The target is the Asp23/Gls24 family envelope stress response protein from Mycoplasmatota.

Target sequence: MEHVSVNTKMNFSFNVELKVIREAILSIQKKINTIKFDKNFLLLLNSPKTNVSISMNYKIKNIKDFAFETKRLIFLIEQKVFSLINTKPININLVFEGIINENQ

Starting minibinder sequence: QEELKNRIKNLEAKIEEASEGSSASIEFDEEEGKLRITVPSEDVTDELLDKVLDKGEELLEAIEEEEEEQ

Predicted starting complex, target first:
């Protein structure tokens, strides 16, 4: 399985599987109903396998909250990734798709 | 309609200016009709992100006005 190698100051390293990172990011969706993001978002490993980039499509409940909700989503993604690999993701690419449709 | 497209282009330029040389950006993808937000996590302060996203909200409002007039 693909993994991120996390080096520590205690002269050892450990591996974090990408599926663990994906599940942590997916857990954001369970707590928030004003943002809906595509569960099949792209999680890309960098060449040295020390970090990840994220590409994600999302919708929001109220268009007037665009700046707030987008910042909130960015912050929550960064928080989840940092908690696992002790660094922010290299890059977060978000594609805003519009308003959440209640029947979808 | 041409005036609204110029507004969108000017707002995209202001977003680039607000990014202050970072690679943080918001672009309108005319082919898909979507906004693309790029946030490199390094060297993007909370204040910079606020500025970029506030301008992104203005861009979104301009795009909606163009769509309503068509």
């Amino acid at each position: 399985m693909e993994h991120v190698s996390v080096n520590t100051k205690m002269n050892f390293s450990f591996n974090v599987e990408l599926k663990v990172i994906r599940e942590a990011i997916l857990s954001i969706q369970k707590k928030i109903n004003t943002i809906k993001f595509d569960k099949n978002f792209l999680l890309l490993l960098n060449s040295p396998k020390t970090n990840v980039s994220i590409s994600m499509n999302y919708k929001i409940k109220n268009i007037k909250d665009f700046a707030f909700e987008t910042k909130r989503l960015i912050f929550l993604i960064e928080q989840k990734v940092f908690s696992l690999i002790n660094t922010k993701p290299i890059n977060i690419n978000l594609v805003f798709e519009g308003i959440i449709n209640e029947n979808q | 309609q041409e005036e609204l497209k110029n507004r969108i282009k000017n707002l995209e330029a202001k977003i680039e200016e607000a990014s202050e040389g970072s690679s943080a950006s918001i672009e309108f993808d005319e082919e898909e009709g979507k906004l693309r937000i790029t946030v490199p996590s390094e060297d993007v302060t909370d204040e910079l992100l606020d500025k970029v996203l506030d301008k992104g909200e203005e861009l979104l409002e301009a795009i909606e006005e163009e769509e309503e007039e068509q």

All structures and binding outcomes here are computed predictions, with no experiment behind them.

The first mutant was L53R+D54N+E64M, all in the binder's second helix. L53 lay against target A67, T70 and K71, D54 grazed A67, and E64 touched target I63. In simulations of the complex, this variant was predicted to bind far less favorably than the starting design. It had no reliable docked position. Arginine may have been a poor substitute for a greasy side chain beside the positive K71, though the three substitutions were not tested separately.

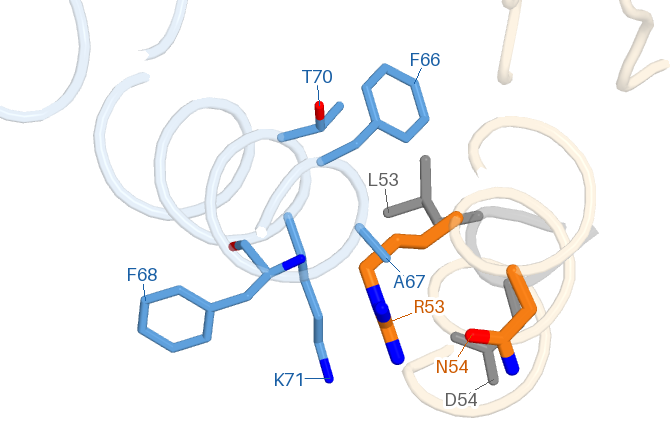
L53R+D54N laid onto the earlier design's pose near target A67, T70 and K71, with old side chains gray, new ones orange and target residues blue. Dashes in these pictures mark polar contacts in a single prediction; the text counts only contacts that most of the models share.

Next came I37L+E57R. I37, on the binder's second strand, touched target Y58, F66 and L94 and made a backbone hydrogen bond with L94, while E57 hydrogen-bonded to the backbone of target F66 and A67. Predicted affinity declined steeply. The binding mode became uncertain, perhaps because leucine favors strands less than isoleucine does, or because arginine suited that stretch of backbone poorly.

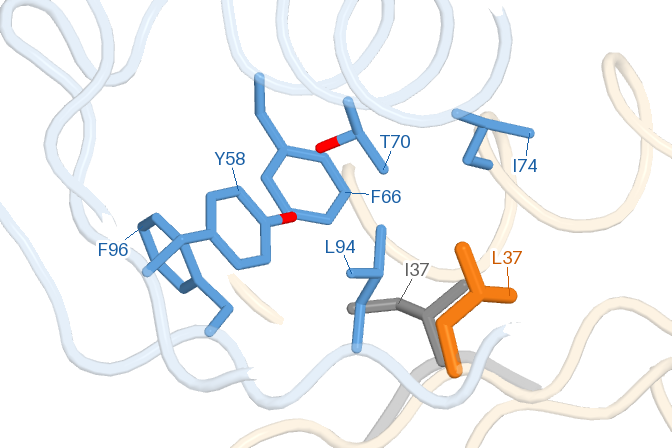
I37L with target Y58, F66 and L94.

D46H+E57S+L60F changed three helix positions. Besides E57, it replaced D46, which formed a salt bridge with target K71, and L60, which nestled against target I63, F66 and F96. My read of the prediction: probably a loss in affinity. H46 touched K71 and F75 without the salt bridge, S57 lost the backbone hydrogen bonds, and F60 kept I63 and F96 but missed F66. A rigid ring may have fitted that hydrophobic cluster less well than leucine.

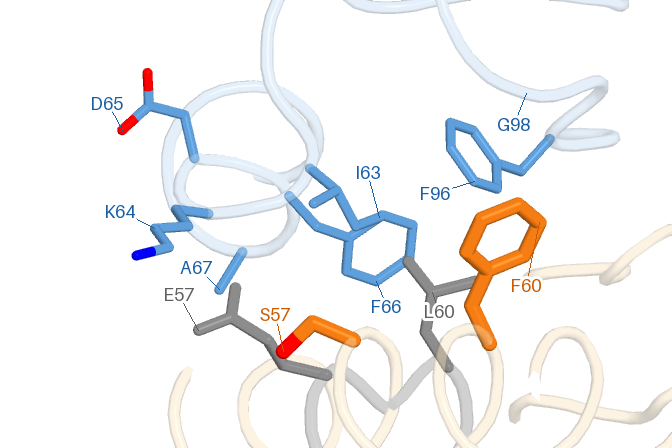
L60F+E57S with target I63, F66, A67 and F96.

L35V+L49K replaced two binder leucines. L35, on the second strand, contacted target F66 and F96 and paired with the F96 backbone; L49, on the helix, rested against target I74. This one was a drop, predicted to bind far worse. V35 kept only the backbone bond, apparently too short to reach the rings. K49 traded I74 for a salt bridge with target E78 but sat near the like charge of K88, and the binder's D46 and D50 lost contacts with K71. One new ion pair seemingly could not repay so much lost packing.

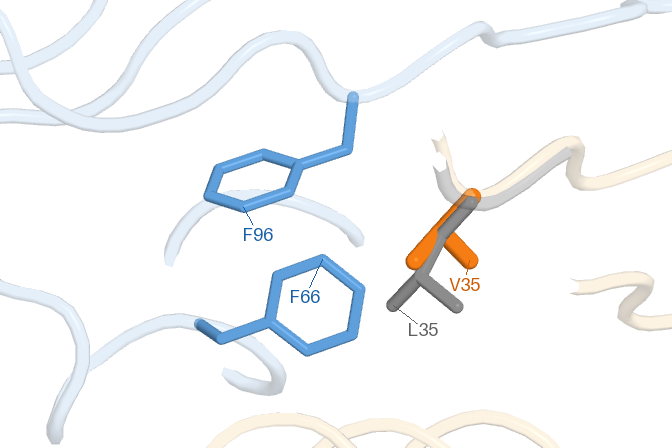
L35V with target F66 and F96.

In R36M+L49V, the substitutions fell on the strand residue lying over target V95 and the leucine touching target I74. The prediction flagged a large affinity loss. M36 left V95 and only brushed L94, V49 scarcely reached I74, and the binder's D46 lost its salt bridge. Both replacements were hydrophobic, which suggests that reach and shape mattered too.

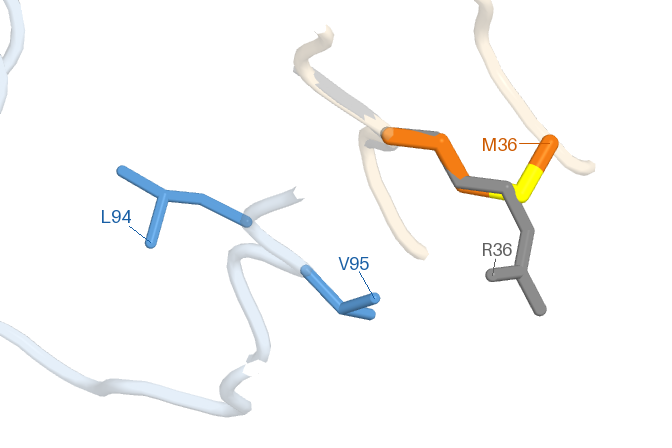
R36M with target L94 and V95.

I26E+G56S involved two residues with little direct contact: I26, on the binder's first strand, had no steady target partner, and helical G56 just grazed target F66. In simulations, the variant was predicted to bind far less favorably than the best design so far, still the starting one. No dependable complex emerged. The old contacts don't explain this, though a charge at 26 might have disturbed the binder's core, or a side chain at 56 might have crowded F66.

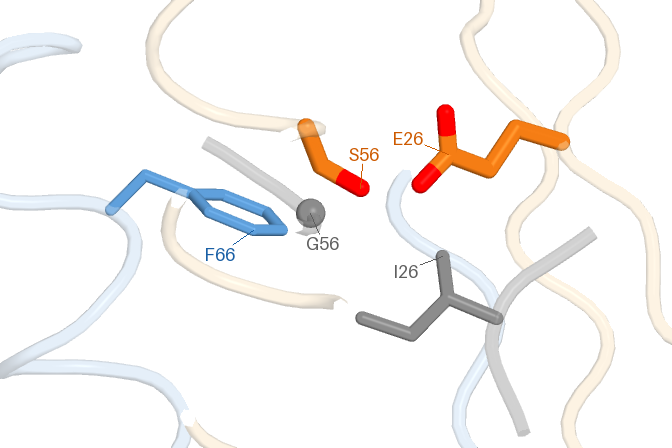
G56S+I26E with target F66.

L35K+E57A+E64M altered the binder's contacts with target F66 and F96, with the F66 and A67 backbone, and with I63, respectively. Computed affinity fell sharply. The binder could not be placed with any certainty. I suspect the lysine most, since burying a charge against two phenylalanines is costly.

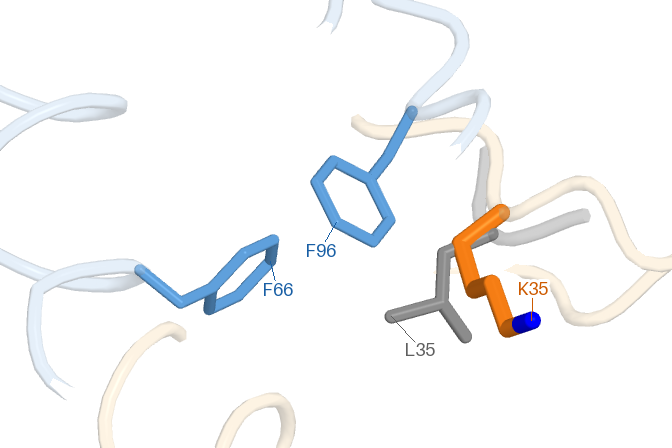
L35K with target F66 and F96.

R36S+G56D+L60V replaced the arginine over target V95, the glycine beside F66 and the leucine against I63, F66 and F96. My read of the modelling: probably a large loss in affinity. The docking was unresolved. Two side chains had shrunk and a carboxylate had appeared beside an aromatic patch, any of which could have contributed.

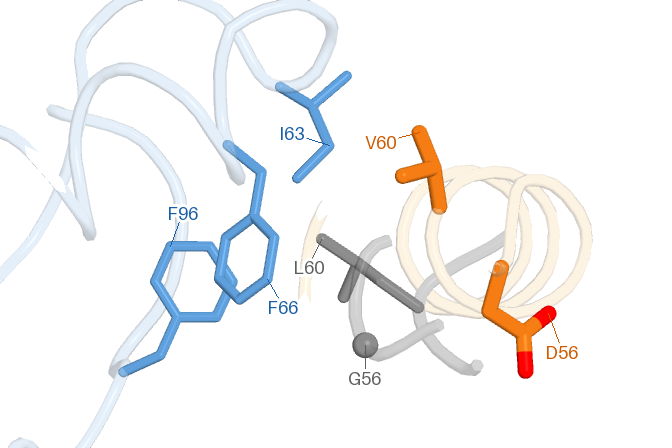
L60V+G56D with target I63, F66 and F96.

L53S+L60I changed the two helix leucines facing target A67, T70 and K71 and target I63, F66 and F96, respectively. It was a drop, with much worse predicted binding. No trustworthy arrangement was found. Serine removes most of leucine's nonpolar surface and isoleucine branches close to the backbone, so the helix may no longer have seated properly.

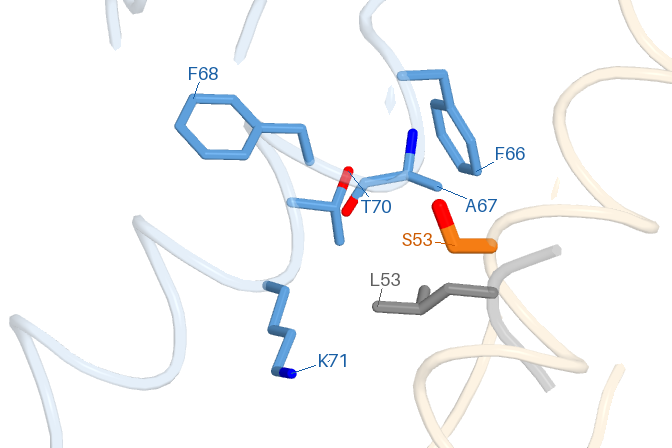
L53S laid onto the earlier design's pose near target A67, T70 and K71.

K34R+R36W+I37L stayed on the binder's second strand. K34 touched target V95 and formed a salt bridge with E97, R36 covered V95, and I37 met Y58, F66 and L94. The prediction flagged a major affinity loss. As with the earlier mutant containing I37L, the binding mode was unclear. That cast suspicion on leucine at 37, although the bulky tryptophan could also have been responsible.

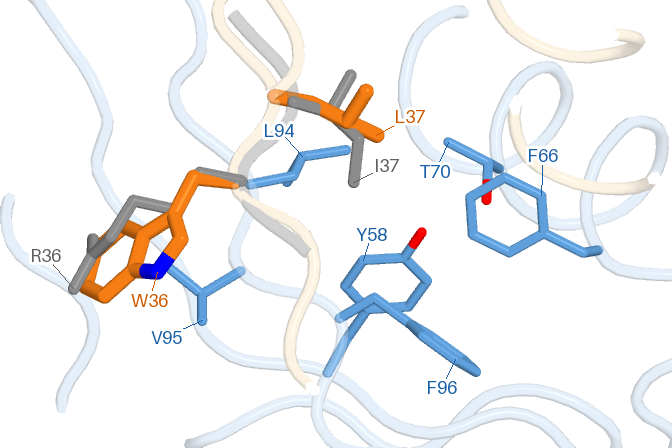
I37L+R36W with target Y58, F66, L94 and V95.

Then came T38N+P40E+E57T. On the binder's strand, T38 hydrogen-bonded to target N93 and P40 skimmed I90 and N91; on its helix, E57 bonded to the backbone of target F66 and A67. In simulations, this variant was predicted to bind more favorably than the starting design, and all three substitutions were carried forward.

The new side chains touched the target only lightly: N38 at N91, I92 and N93, E40 at I90 and N91, and T57 at F66 and A67. Elsewhere, binder I26 reached target F66 and S41 settled against E78 and P89, while I37 lost Y58, V39 lost I74 and D50 lost some packing against K71. Removing proline may have let the strand's end adjust, but no substitution was isolated. E57's hydrogen bonds were evidently dispensable in this combination.

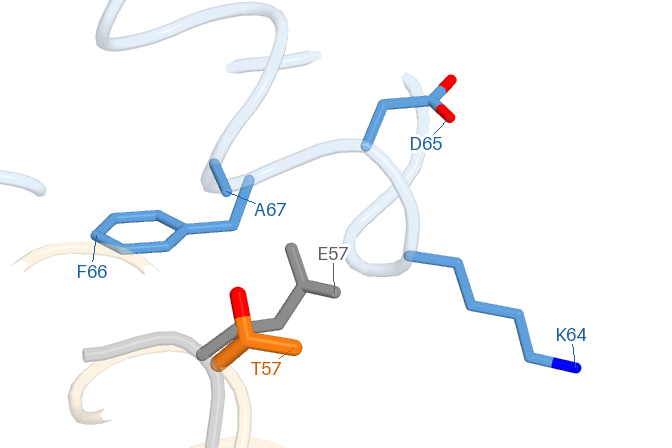
E57T with target F66 and A67.

On this new background, L35I+S41G+L60V changed the two leucines around target F66 and F96, plus S41 in the loop after the strand. S41 hydrogen-bonded to target E78, touched K88 and P89, and paired with the I90 backbone. Predicted affinity declined. I35 kept F96 but lost F66, G41 retained only the backbone bond, and V60 kept leucine's partners. Binder L53 also lost F66. Thinner coverage of that ring and the missing hydroxyl probably outweighed the contacts that binder I37 and V39 gained.

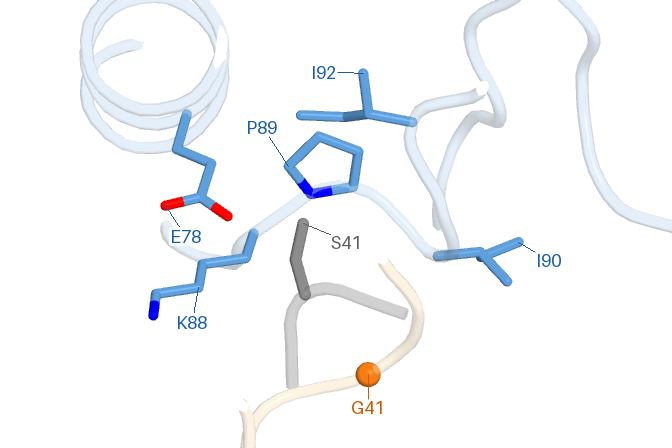
S41G with target E78, K88, P89 and I90.

S41G+L53Y removed the serine's bond to target E78 and replaced the leucine lying against target F66, A67, T70 and K71. My read of the prediction: probably a large loss in affinity. The complex was poorly defined. Since the previous mutant had still docked with G41, tyrosine was the likelier cause, perhaps too large to fit between the helices.

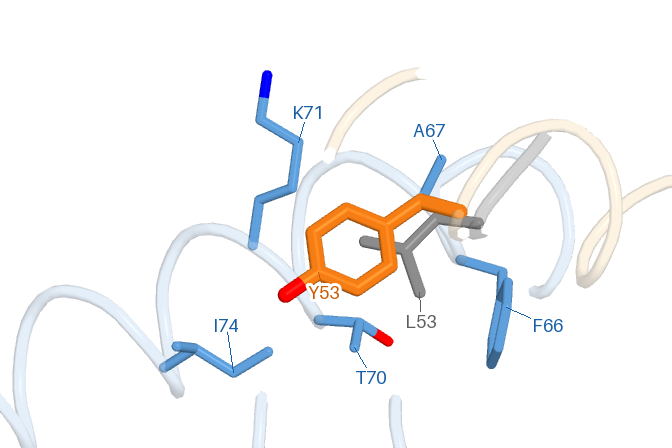
L53Y with target F66, A67, T70 and K71.

N38L+L53Y+T57V combined that same tyrosine substitution with changes at two light contacts, N38 near target N91 through N93 and T57 near F66 and A67. This was a drop, predicted to bind far worse than the best design so far. Again no convincing placement emerged, consistent with crowding at 53 but not proof of it.

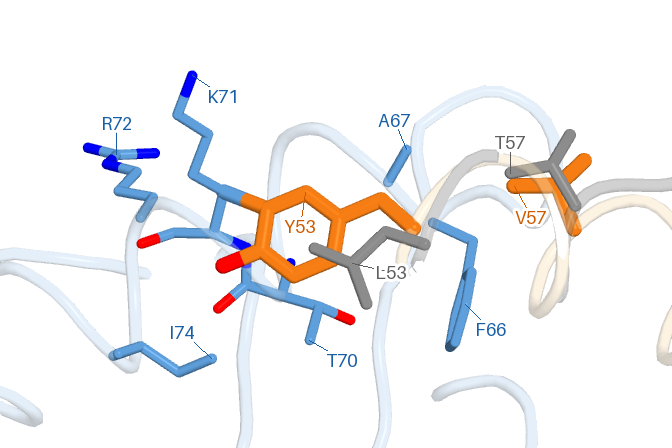
L53Y+T57V with target F66, A67, T70 and K71.

S41N+L53S changed the serine at target E78 and the leucine against the target helix. The prediction flagged a severe affinity loss. The binder found no well-supported position. Charged, aromatic and small polar residues at 53 had all accompanied large predicted losses, suggesting a need for a medium-sized aliphatic side chain. The asparagine's share could not be separated.

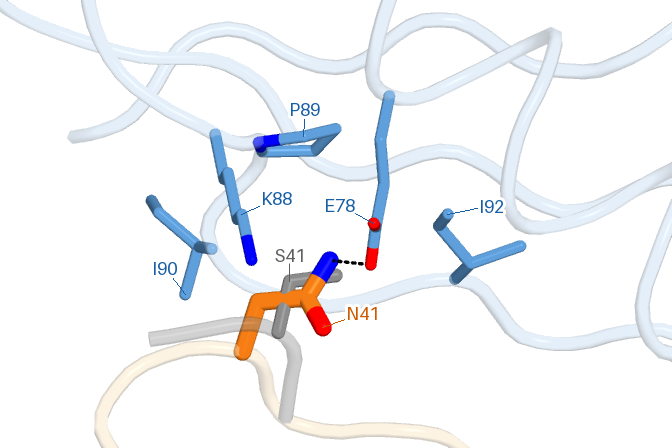
S41N with target E78, K88, P89 and I90.

K34R+L60E replaced the lysine paired with target E97 and the leucine against target I63, F66 and F96. In simulations, it was predicted to bind far less favorably than the best design so far. R34 preserved both the salt bridge and the V95 contact. E60 still touched I63 and F96 but lost F66, as did binder L53, and binder E42 lost a hydrogen bond to target T87. A carboxylate in the hydrophobic cluster was the likely problem.

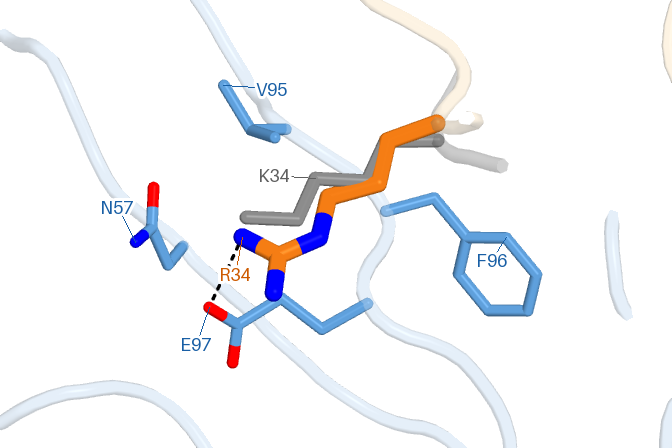
K34R with target V95 and E97.

S25T+R36Y changed one residue on each of the binder's first two strands. S25 had no steady target contact, and R36 lay over target V95. Predicted affinity improved, and both substitutions were carried forward. T25 still made no lasting contact and Y36 still covered V95, so the contacts alone don't explain the gain. Tyrosine may have offered valine a broader surface, and both new residues favor strands, which could have steadied the binder's sheet.

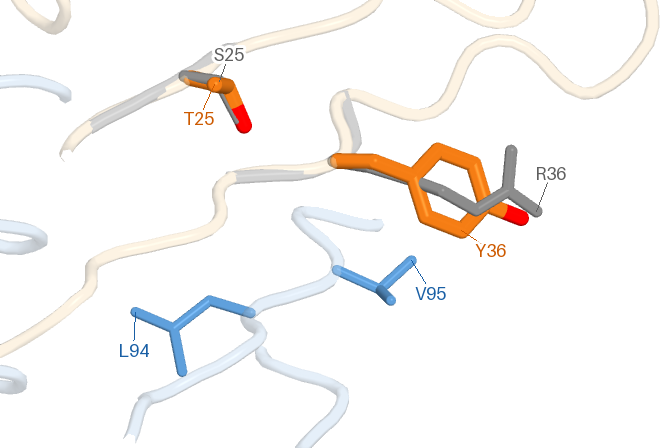
R36Y+S25T with target L94 and V95.

Built on that design, L35M+S41T changed the leucine against target F66 and F96 and the serine bonded to target E78 and I90. My read of the prediction: probably no real difference, so neither was kept. M35 reached both rings and retained the backbone bond, as a long, flexible, nonpolar side chain plausibly would. T41 lost the E78 and I90 hydrogen bonds but made one to the P89 backbone and touched I92, apparently a fair exchange.

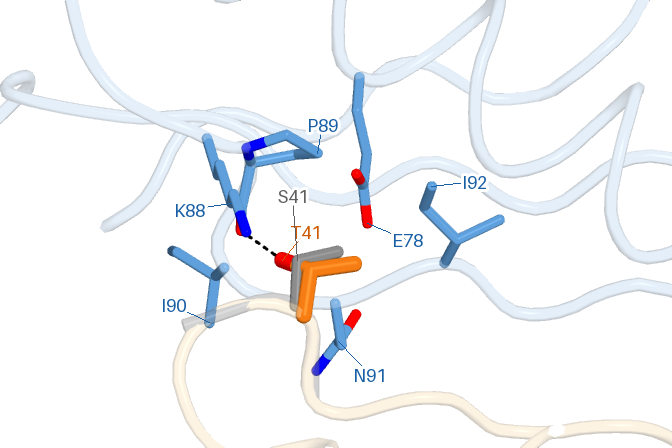
S41T with target E78, K88, P89, I90 and I92.

N38S+E40L+E42G covered the end of the binder's strand and its loop. In the best design so far, N38 hydrogen-bonded to target N93, E40 skimmed I90 and N91, and E42 bonded to T87 and the K88 backbone. The predicted verdict was no gain, no loss, and the mutant was not kept. S38 maintained the N93 bond, L40 remained peripheral, and G42 gave up both hydrogen bonds. Those bonds were perhaps exposed to water and worth little.

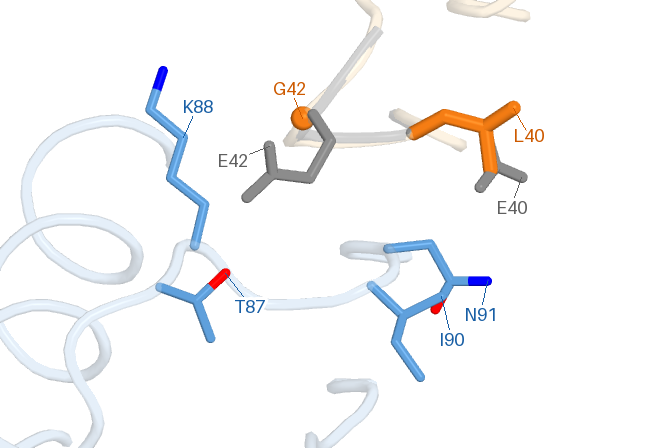
E42G+E40L with target T87, K88, I90 and N91.

The best design overall was therefore the starting sequence with S25T+R36Y+T38N+P40E+E57T. It had a confidently modelled interface and was predicted to bind far better than the start.

Final sequence: QEELKNRIKNLEAKIEEASEGSSATIEFDEEEGKLYINVESEDVTDELLDKVLDKGTELLEAIEEEEEEQ

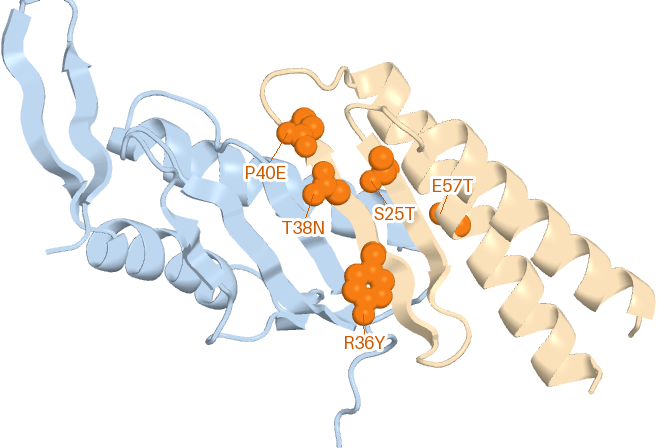
The whole final complex, with the target pale blue, the binder pale orange and side chains that differ from the start shown as orange spheres.

For this target, the predictions favor a binder strand whose positions 35, 37, 39 and 41 pair with the backbone of target F96, L94, I92 and I90, backed by a helix with a nonpolar face. Target F66 is the hub, touched by binder I26, L35, I37, L53 and L60. The models favor leucine or methionine at 35, isoleucine at 37, and leucine at 49, 53 and 60, with L49 covering target I74.

Around that core, they favor a positive residue at 34 for target E97, tyrosine at 36 over V95 (tested only with T25), and an acidic residue near K71, supplied by D50. A small hydrogen-bonding residue suits 38, as does serine or threonine at 41, while 40 and 42 look tolerant.

The predictions argue against charges in the hydrophobic patch, shorter side chains at 35 or 49, and rings at 53 or 60. They also suggest leaving I26 and G56 alone. Every mutant carried several substitutions, so each of these preferences remains an inference from combinations.